# Side-chain changes in a nanobody against a cupin domain-containing protein

The target was a cupin domain-containing protein from *Dongia* sp.

Target sequence: MGVKLIRFGSNPPAIETGMPGNVISGNPSTKLQNYYTDQTGQFFAGIWESAPGKWQVSYGEEEFCAILAGKAVLTNVEGVAETFQKGDAFVIPKGFTGSWETIEAVKKWYVIFEPKV

Starting nanobody, numbered sequentially: QVQLVESVGGLVQPGDSLRLSCAASGPTFNIRVMAWFRQVPGKEREFVSHIRISDSTIYADSVEGRFTISRDSAKRTVYLQMNTLAPEDTAAYYCAAKDFPPHENVDANTYDSWGQGTLVTVSS

Co-folded model of the target and the binder:
Amino acid sequence: MGVKLIRFGSNPPAIETGMPGNVISGNPSTKLQNYYTDQTGQFFAGIWESAPGKWQVSYGEEEFCAILAGKAVLTNVEGVAETFQKGDAFVIPKGFTGSWETIEAVKKWYVIFEPKV
Amino acid sequence: QVQLVESVGGLVQPGDSLRLSCAASGPTFNIRVMAWFRQVPGKEREFVSHIRISDSTIYADSVEGRFTISRDSAKRTVYLQMNTLAPEDTAAYYCAAKDFPPHENVDANTYDSWGQGTLVTVSS
């Protein structure tokens, strides 16, 4: 039998709630529903949400983001800021360091590759 | 069940260094994050640092610049190098592990496995 496709929204995984580390401002509670992890544990896909707030980030993974709702600002270590909102898609490459700020509560689809080293 | 065993802690003087280790055994295939927490009696556990299988790290503000987390994947061991220790660092230190996608979440409630803890005392 062939491998079955995973449709987001169908048989949703339990919501994992939490908080990011290194919070700069706000109370950015998060919700995560990870729909798929590949057999090697390096590829992930799902839905993530964040309440308004700002925190420091350092990416050891490659991440594709599609913003479904809300508004976020990512700022790198040189202070260059970019705003993303509903309908935007972008990649956060491995090695990105800076901050994530949720301006308006964010919902996004994500795809992540995190290499084992 | 995953088992986590911390090294023996110790009694040290202000300004000293100490290195803790935590070895994981059992069904460790799905561990993606290993972390250190600490707890002063009567207080809630406090996040110290974590490291992911990608070697991505995060530190609590109170320890950044003084503590370094690292790992040895072949030995399934995580280390915490604690430099410039101060009396405020006195606590029971706990190793923790979880299978968690890379979106950062430092809440202790998300960790599936915990060590028994090891006491670090910095004299005052």

All structures and binding effects described here were predicted by computation, and none was measured.

## 1. Pro102→Val

Pro102→Val was predicted to weaken binding greatly. In CDR3, the proline had rested against target Phe44, Glu61, Ile112 and Glu114, whereas the mutant could not be placed reliably. Valine is also nonpolar, so the ring's shape or its restraint of the backbone probably mattered.

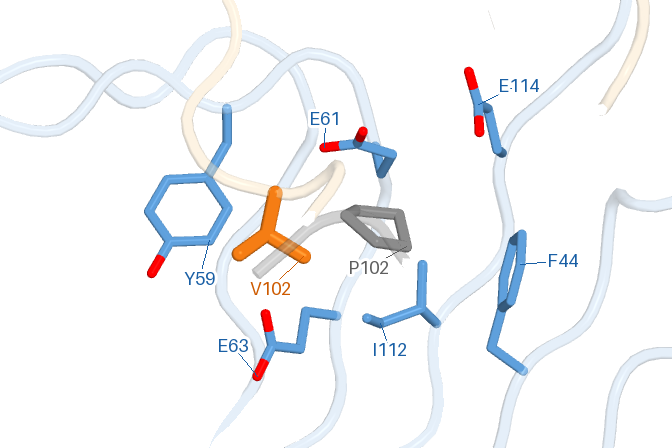
Pro102→Val near target Phe44, Ile112 and Glu114, with the old side chain gray, the new one orange and target residues blue. The close-ups each come from a single predicted structure, whose polar contacts are dashed; the discussion ignores those that don't recur across predictions.

## 2. Phe29→Asp

Phe29→Asp outperformed the starting design in silico and became the parent sequence. The CDR1 phenylalanine had only grazed target Gln39 and Lys116, and aspartate still brushed Lys116. A negative charge may have suited the nearby lysine, although no salt bridge appeared.

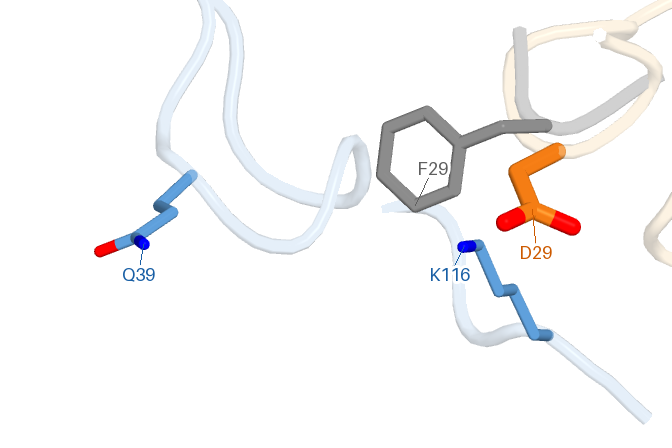
Phe29→Asp with target Gln39 and Lys116.

## 3. Arg32→Ile

With Arg32→Ile, computed binding fell sharply, and no dependable complex emerged. Although close to the like-charged target Lys116, this CDR1 arginine had formed a salt bridge with Glu114, hydrogen-bonded to the Gly41 and Glu114 backbones, and leaned on Phe44. Isoleucine could supply none of the polar interactions, which plausibly explained the loss.

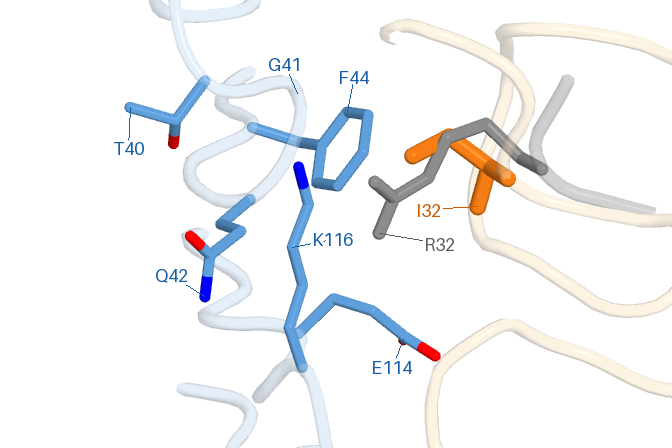
Arg32→Ile among target Gly41, Phe44, Glu114 and Lys116.

## 4. Pro101→Lys

Pro101→Lys left predicted binding about the same and was not kept. Proline had lain against target Leu32, while lysine merely skimmed Glu114. Binder Pro102 picked up target Leu32 and Asn34 while losing Ile112, suggesting that CDR3 could adjust to compensate.

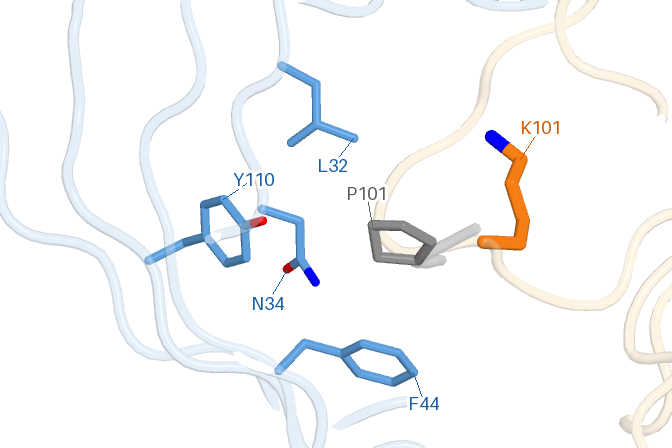
Pro101→Lys near target Leu32, Asn34 and Phe44.

## 5. Arg52→Tyr

The Arg52→Tyr mutant was far less likely to bind, by the model, and its position on the target was uncertain. The CDR2 arginine had formed a salt bridge with target Glu114, so losing its positive charge was the likeliest cause.

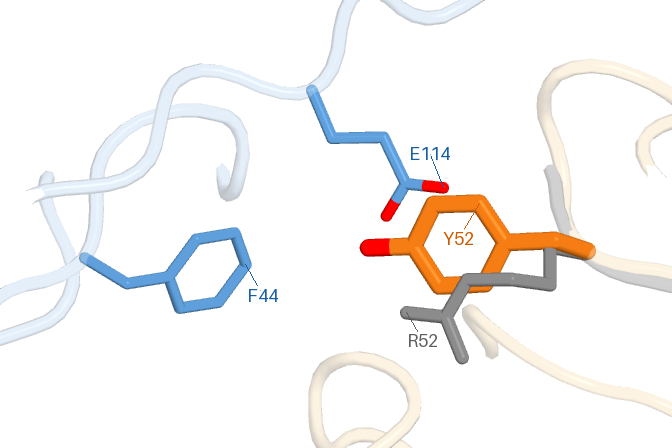
Arg52→Tyr, laid onto the earlier design's pose, with target Phe44 and Glu114.

## 6. Phe100→Leu

Phe100→Leu underperformed the parent sequence in silico. The CDR3 ring had covered target Glu16, Leu32 and Asn34, but the smaller leucine reached only Glu16. Binder His103 also lost its hydrogen bond to target Lys108. Gains elsewhere apparently did not make up for these losses.

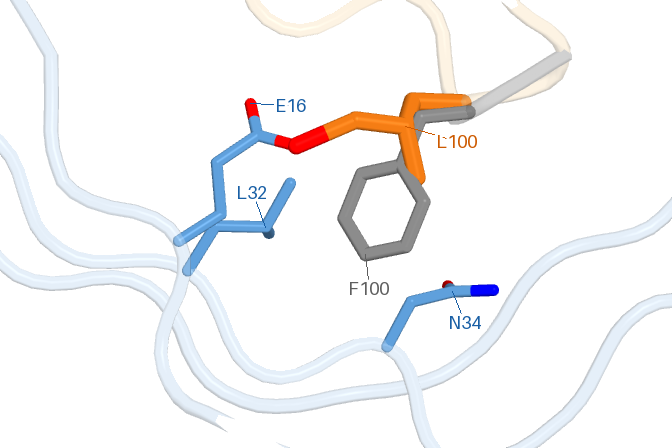
Phe100→Leu beside target Glu16, Leu32 and Asn34.

## 7. Arg32→Val + Arg52→Tyr + Phe100→Trp + Pro101→Ala

Together, these changes made the modelled interaction much weaker, leaving no trustworthy structure. They removed both arginines paired with target Glu114 and altered the CDR3 residues lying on target Leu32. Arg52→Tyr had been very damaging alone, so little could be inferred about the other changes.

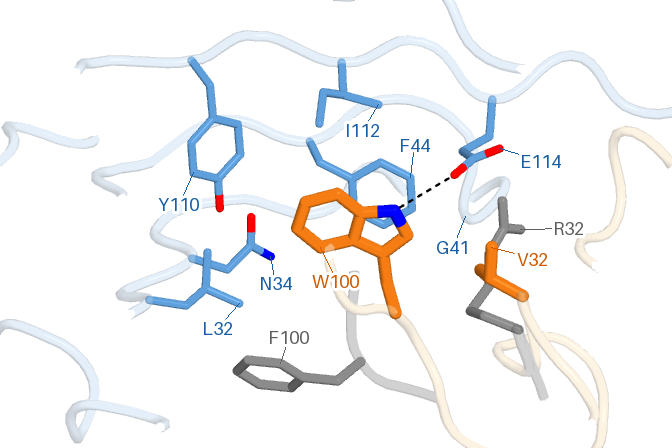
Phe100→Trp and Arg32→Val with target Leu32, Phe44 and Glu114.

## 8. Arg52→Tyr + Ile53→Val + Asp55→Glu + Ile58→Ala

Computed binding dropped steeply for this CDR2 mutant, which had no well-defined placement. Binder Ile53 had rested on target Glu114 and Lys116, while Asp55 and Ile58 had only brushed target Val117 and Asn22, respectively. Loss of the Arg52 salt bridge could have sufficed, and the other changes did not rescue it.

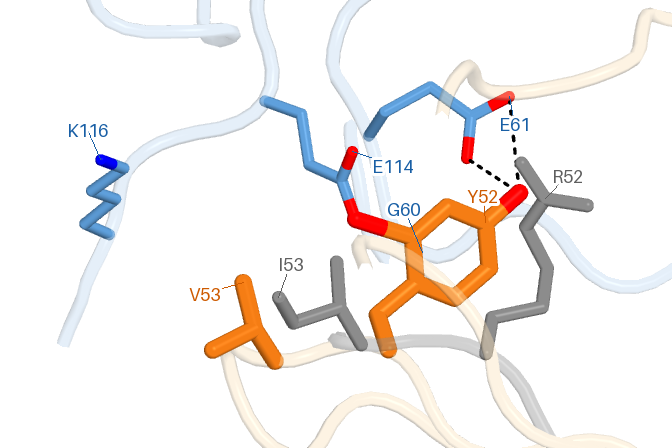
Arg52→Tyr and Ile53→Val near target Glu114 and Lys116.

## 9. Ile58→Leu

Ile58→Leu was predicted to strengthen binding and was carried forward. Isoleucine had grazed target Asn22, and leucine lightly touched Gly21 as well. Elsewhere in CDR2, Ile53 gained a backbone-to-backbone hydrogen bond with target Val117. The differently branched side chain may therefore have helped indirectly, by letting the loop settle.

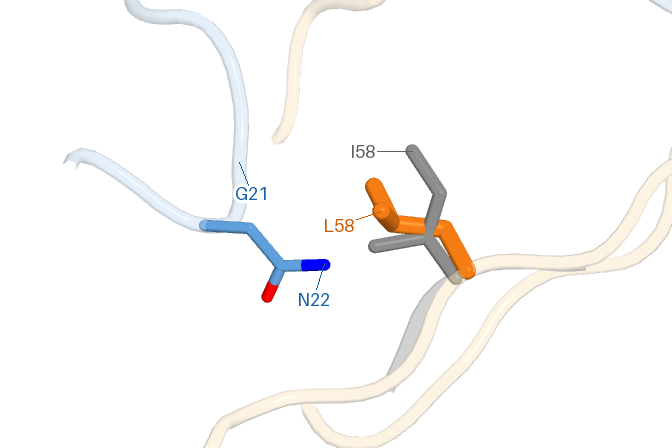
Ile58→Leu beside target Gly21 and Asn22.

## 10. Glu104→Asn

Computed binding went up with Glu104→Asn, which joined the parent sequence. Both CDR3 side chains made only glancing contact with target Met19 and Pro20, so local contacts offered no explanation. Farther away, the binder's Tyr59 backbone and framework Asp61 gained hydrogen bonds to target Asn22, and framework Lys75 gained one to the target's Val117 backbone.

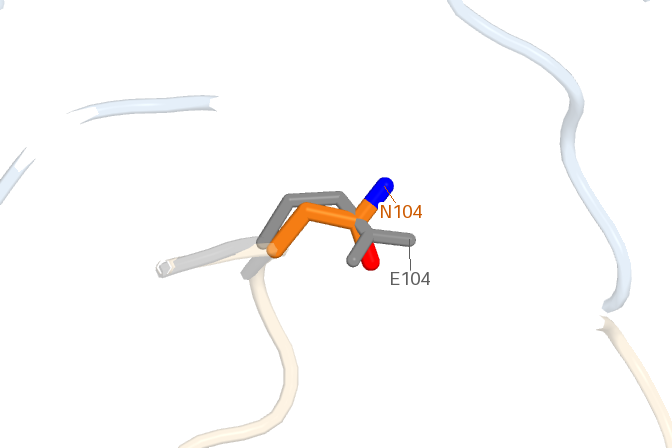
Glu104→Asn, with no target residue close enough to be drawn.

## 11. Ser54→Thr + Ser56→Lys + His103→Asn + Thr110→Ile

This combination weakened the modelled interaction and was set aside. In CDR3, His103 had nestled against target Trp48, Tyr110 and Ile112 and hydrogen-bonded to Glu63 and Lys108, whereas asparagine only skimmed Glu16 and Leu32. Binder Thr54 lacked serine's hydrogen bond to target Glu114, Lys56 gained one to target Ser58, and Ile110 stayed against target Glu16. The histidine seemed the costliest loss, but its effect was not isolated.

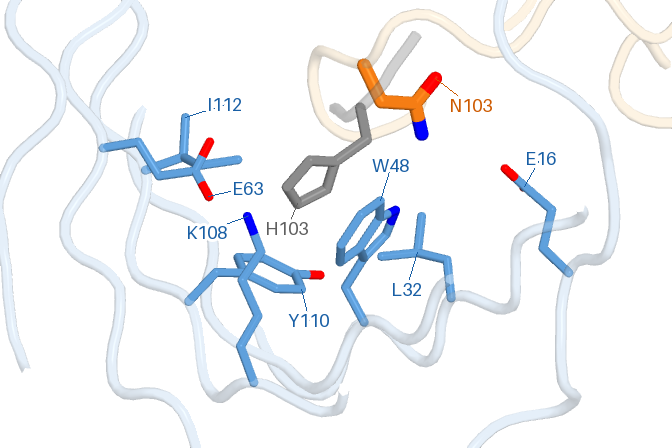
His103→Asn with target Trp48, Glu63, Lys108, Tyr110 and Ile112.

## 12. Ile53→Arg

Ile53→Arg made the nanobody less likely to bind, by the model. Arginine still lay against target Lys116, but now placed a positive charge beside it. The hydrogen bonds from binder residues 53 and 75 to target Val117 disappeared, consistent with repulsion disturbing this edge of the interface.

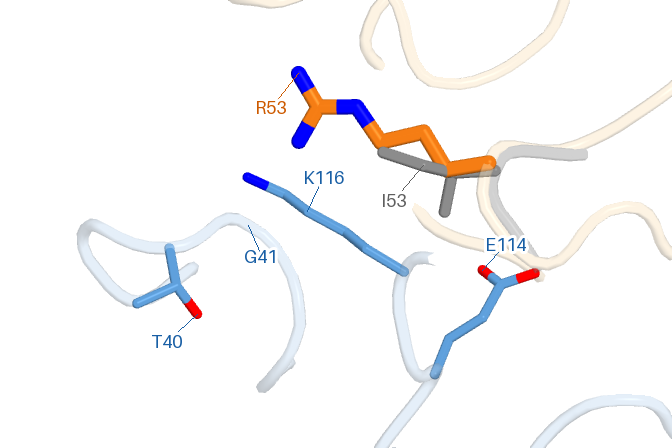
Ile53→Arg near target Glu114 and Lys116.

## 13. Ser56→Val

Ser56→Val underperformed by a wide margin in silico. The CDR2 serine had lightly touched target Ser58 and Gly60. Valine pressed against Ser58 and the nanobody shifted, breaking the hydrogen bonds from binder Asp61 to target Asn22 and from binder His103 to target Glu63. Because the longer lysine had been accommodated here in mutant 11, branching or lost polarity seemed a likelier cause than size.

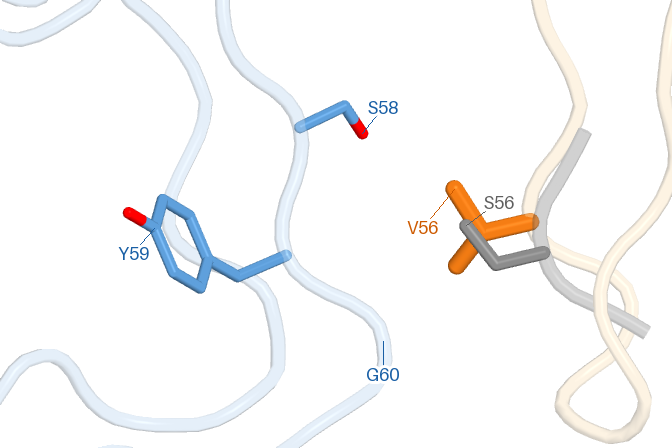
Ser56→Val beside target Ser58, Tyr59 and Gly60.

## 14. Thr110→Val

The modelled interaction was essentially unchanged by Thr110→Val, and the parent sequence was retained. Both similarly shaped CDR3 side chains rested on target Glu16, suggesting that the hydroxyl was dispensable. Binder Pro102 gained packing against target Glu61 and Glu114, perhaps offsetting hydrogen bonds lost by binder His103 and Asn105.

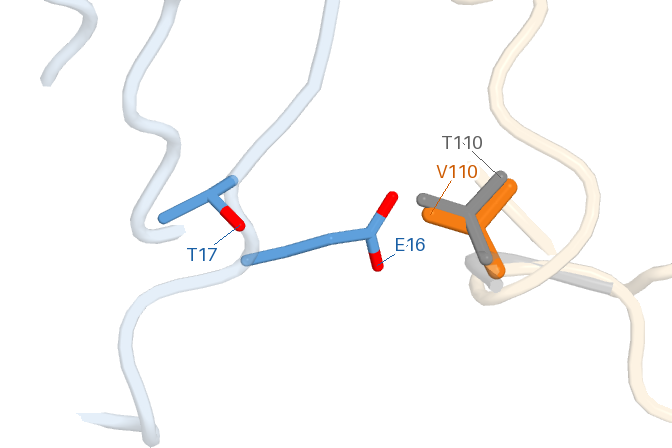
Thr110→Val beside target Glu16 and Thr17.

## 15. Phe100→Leu + Pro101→Ser + Asp107→Ser + Thr110→Val

This CDR3 mutant outperformed the parent sequence in silico and replaced it. Phe100 had by then only grazed target Glu16 and Asn34, whereas leucine settled against Thr37, Gly41 and Phe44. Binder Ser101 exchanged proline's packing on target Leu32 for a hydrogen bond to Glu16. Binder Ser107 remained peripheral, and Val110 stayed on target Glu16.

Alone, Phe100→Leu had lowered computed binding in an earlier parent sequence, and Thr110→Val had been neutral. Leucine's new fit thus seemed to depend on its surroundings, and no single change could be credited.

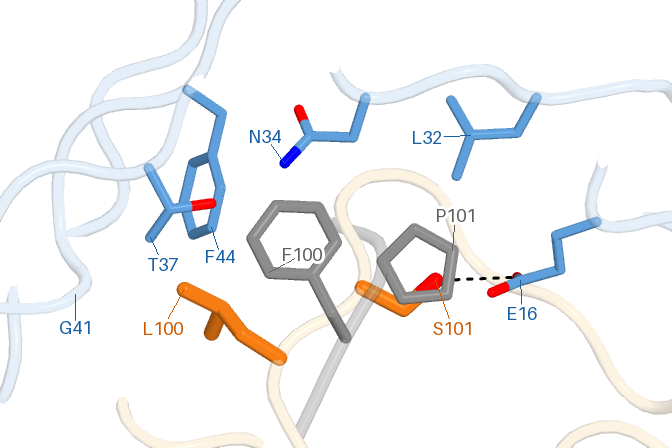
Phe100→Leu and Pro101→Ser with target Glu16, Thr37, Gly41 and Phe44.

## 16. Arg32→Lys + Ser54→Ile + Tyr59→Phe + Asn104→Asp

These changes were predicted to weaken binding severely, and no credible complex was obtained. Isoleucine could not reproduce the hydrogen bond from binder Ser54 to target Glu114, making it one suspect. In the parent sequence, binder Arg32 had merely sat near target Lys116, Tyr59 had bonded to target Asn22 through its backbone, and Asn104 had scarcely met the target. Their contributions could not be separated.

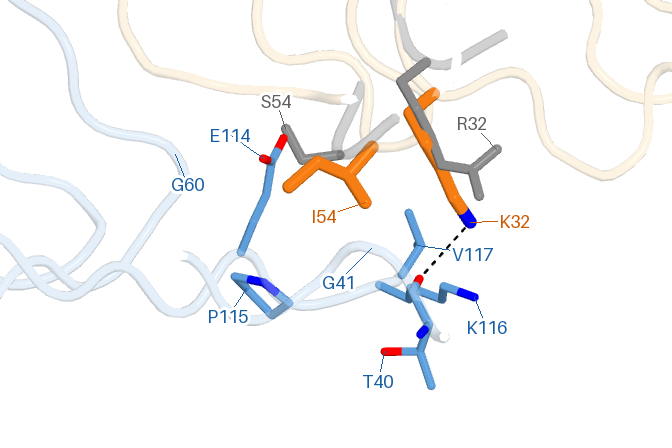
Ser54→Ile and Arg32→Lys near target Gly41, Glu114 and Lys116.

## 17. Leu58→Ser

Leu58→Ser sent computed binding sharply down and was discarded. Leucine had only brushed target Pro20 and Asn22. Serine hydrogen-bonded to Asn22, but binder Asp61 lost its own bond to that residue, and binder Leu100 lost its packing on target Phe44. Leucine's nonpolar bulk may have supported the wider arrangement of the loops.

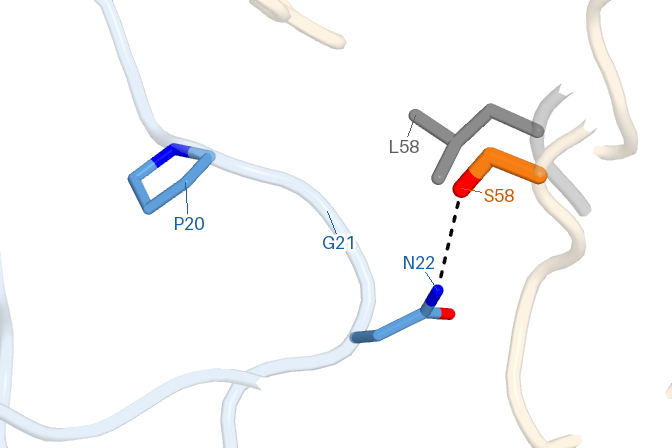
Leu58→Ser with target Pro20, Gly21 and Asn22.

## The resulting design and the target's preferences

Mutant 15 was the best design, far outperforming the starting nanobody in silico with a confidently predicted interface. It carried Phe29→Asp + Ile58→Leu + Phe100→Leu + Pro101→Ser + Glu104→Asn + Asp107→Ser + Thr110→Val.

Final sequence: QVQLVESVGGLVQPGDSLRLSCAASGPTDNIRVMAWFRQVPGKEREFVSHIRISDSTLYADSVEGRFTISRDSAKRTVYLQMNTLAPEDTAAYYCAAKDLSPHNNVSANVYDSWGQGTLVTVSS

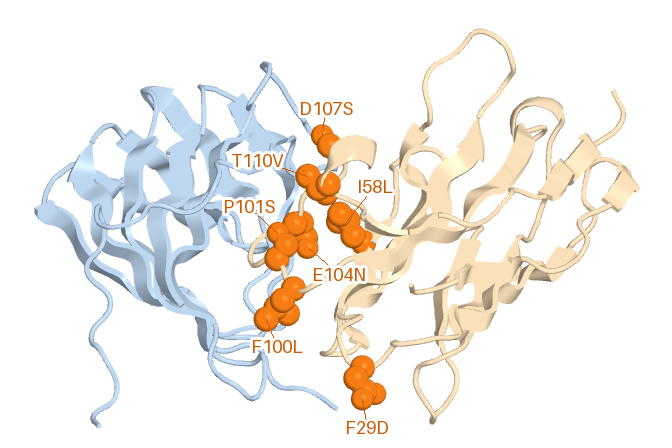
The final complex, with the target pale blue, the binder pale orange and side chains that differ from the start as orange spheres.

In CDR3, the predictions favored proline at 102 against target Leu32, Asn34, Phe44 and Tyr110 and, less conclusively, histidine at 103 to combine ring packing with hydrogen bonds to target Glu63 and Lys108. Binder Asn105 and Val106, never varied, bonded to the target backbone at Thr17 and Met19. Leucine at 100 was favored only alongside other changes, including serine at 101, while threonine and valine served equally at 110.

Around target Glu114 and Lys116, the predictions favored arginine at binder position 52, nonpolar isoleucine at 53 and, tentatively, a small hydrogen-bond donor at 54. Arginine also appeared worth keeping at 32, although its salt bridge was absent from the final model. At the margins, the preferred binder residues were aspartate at 29, serine at 56, leucine at 58 and asparagine at 104. The choices to avoid, by the model, were valine at 56 or 102, serine at 58, uncharged replacements for either arginine, and a positive charge at 53 beside target Lys116.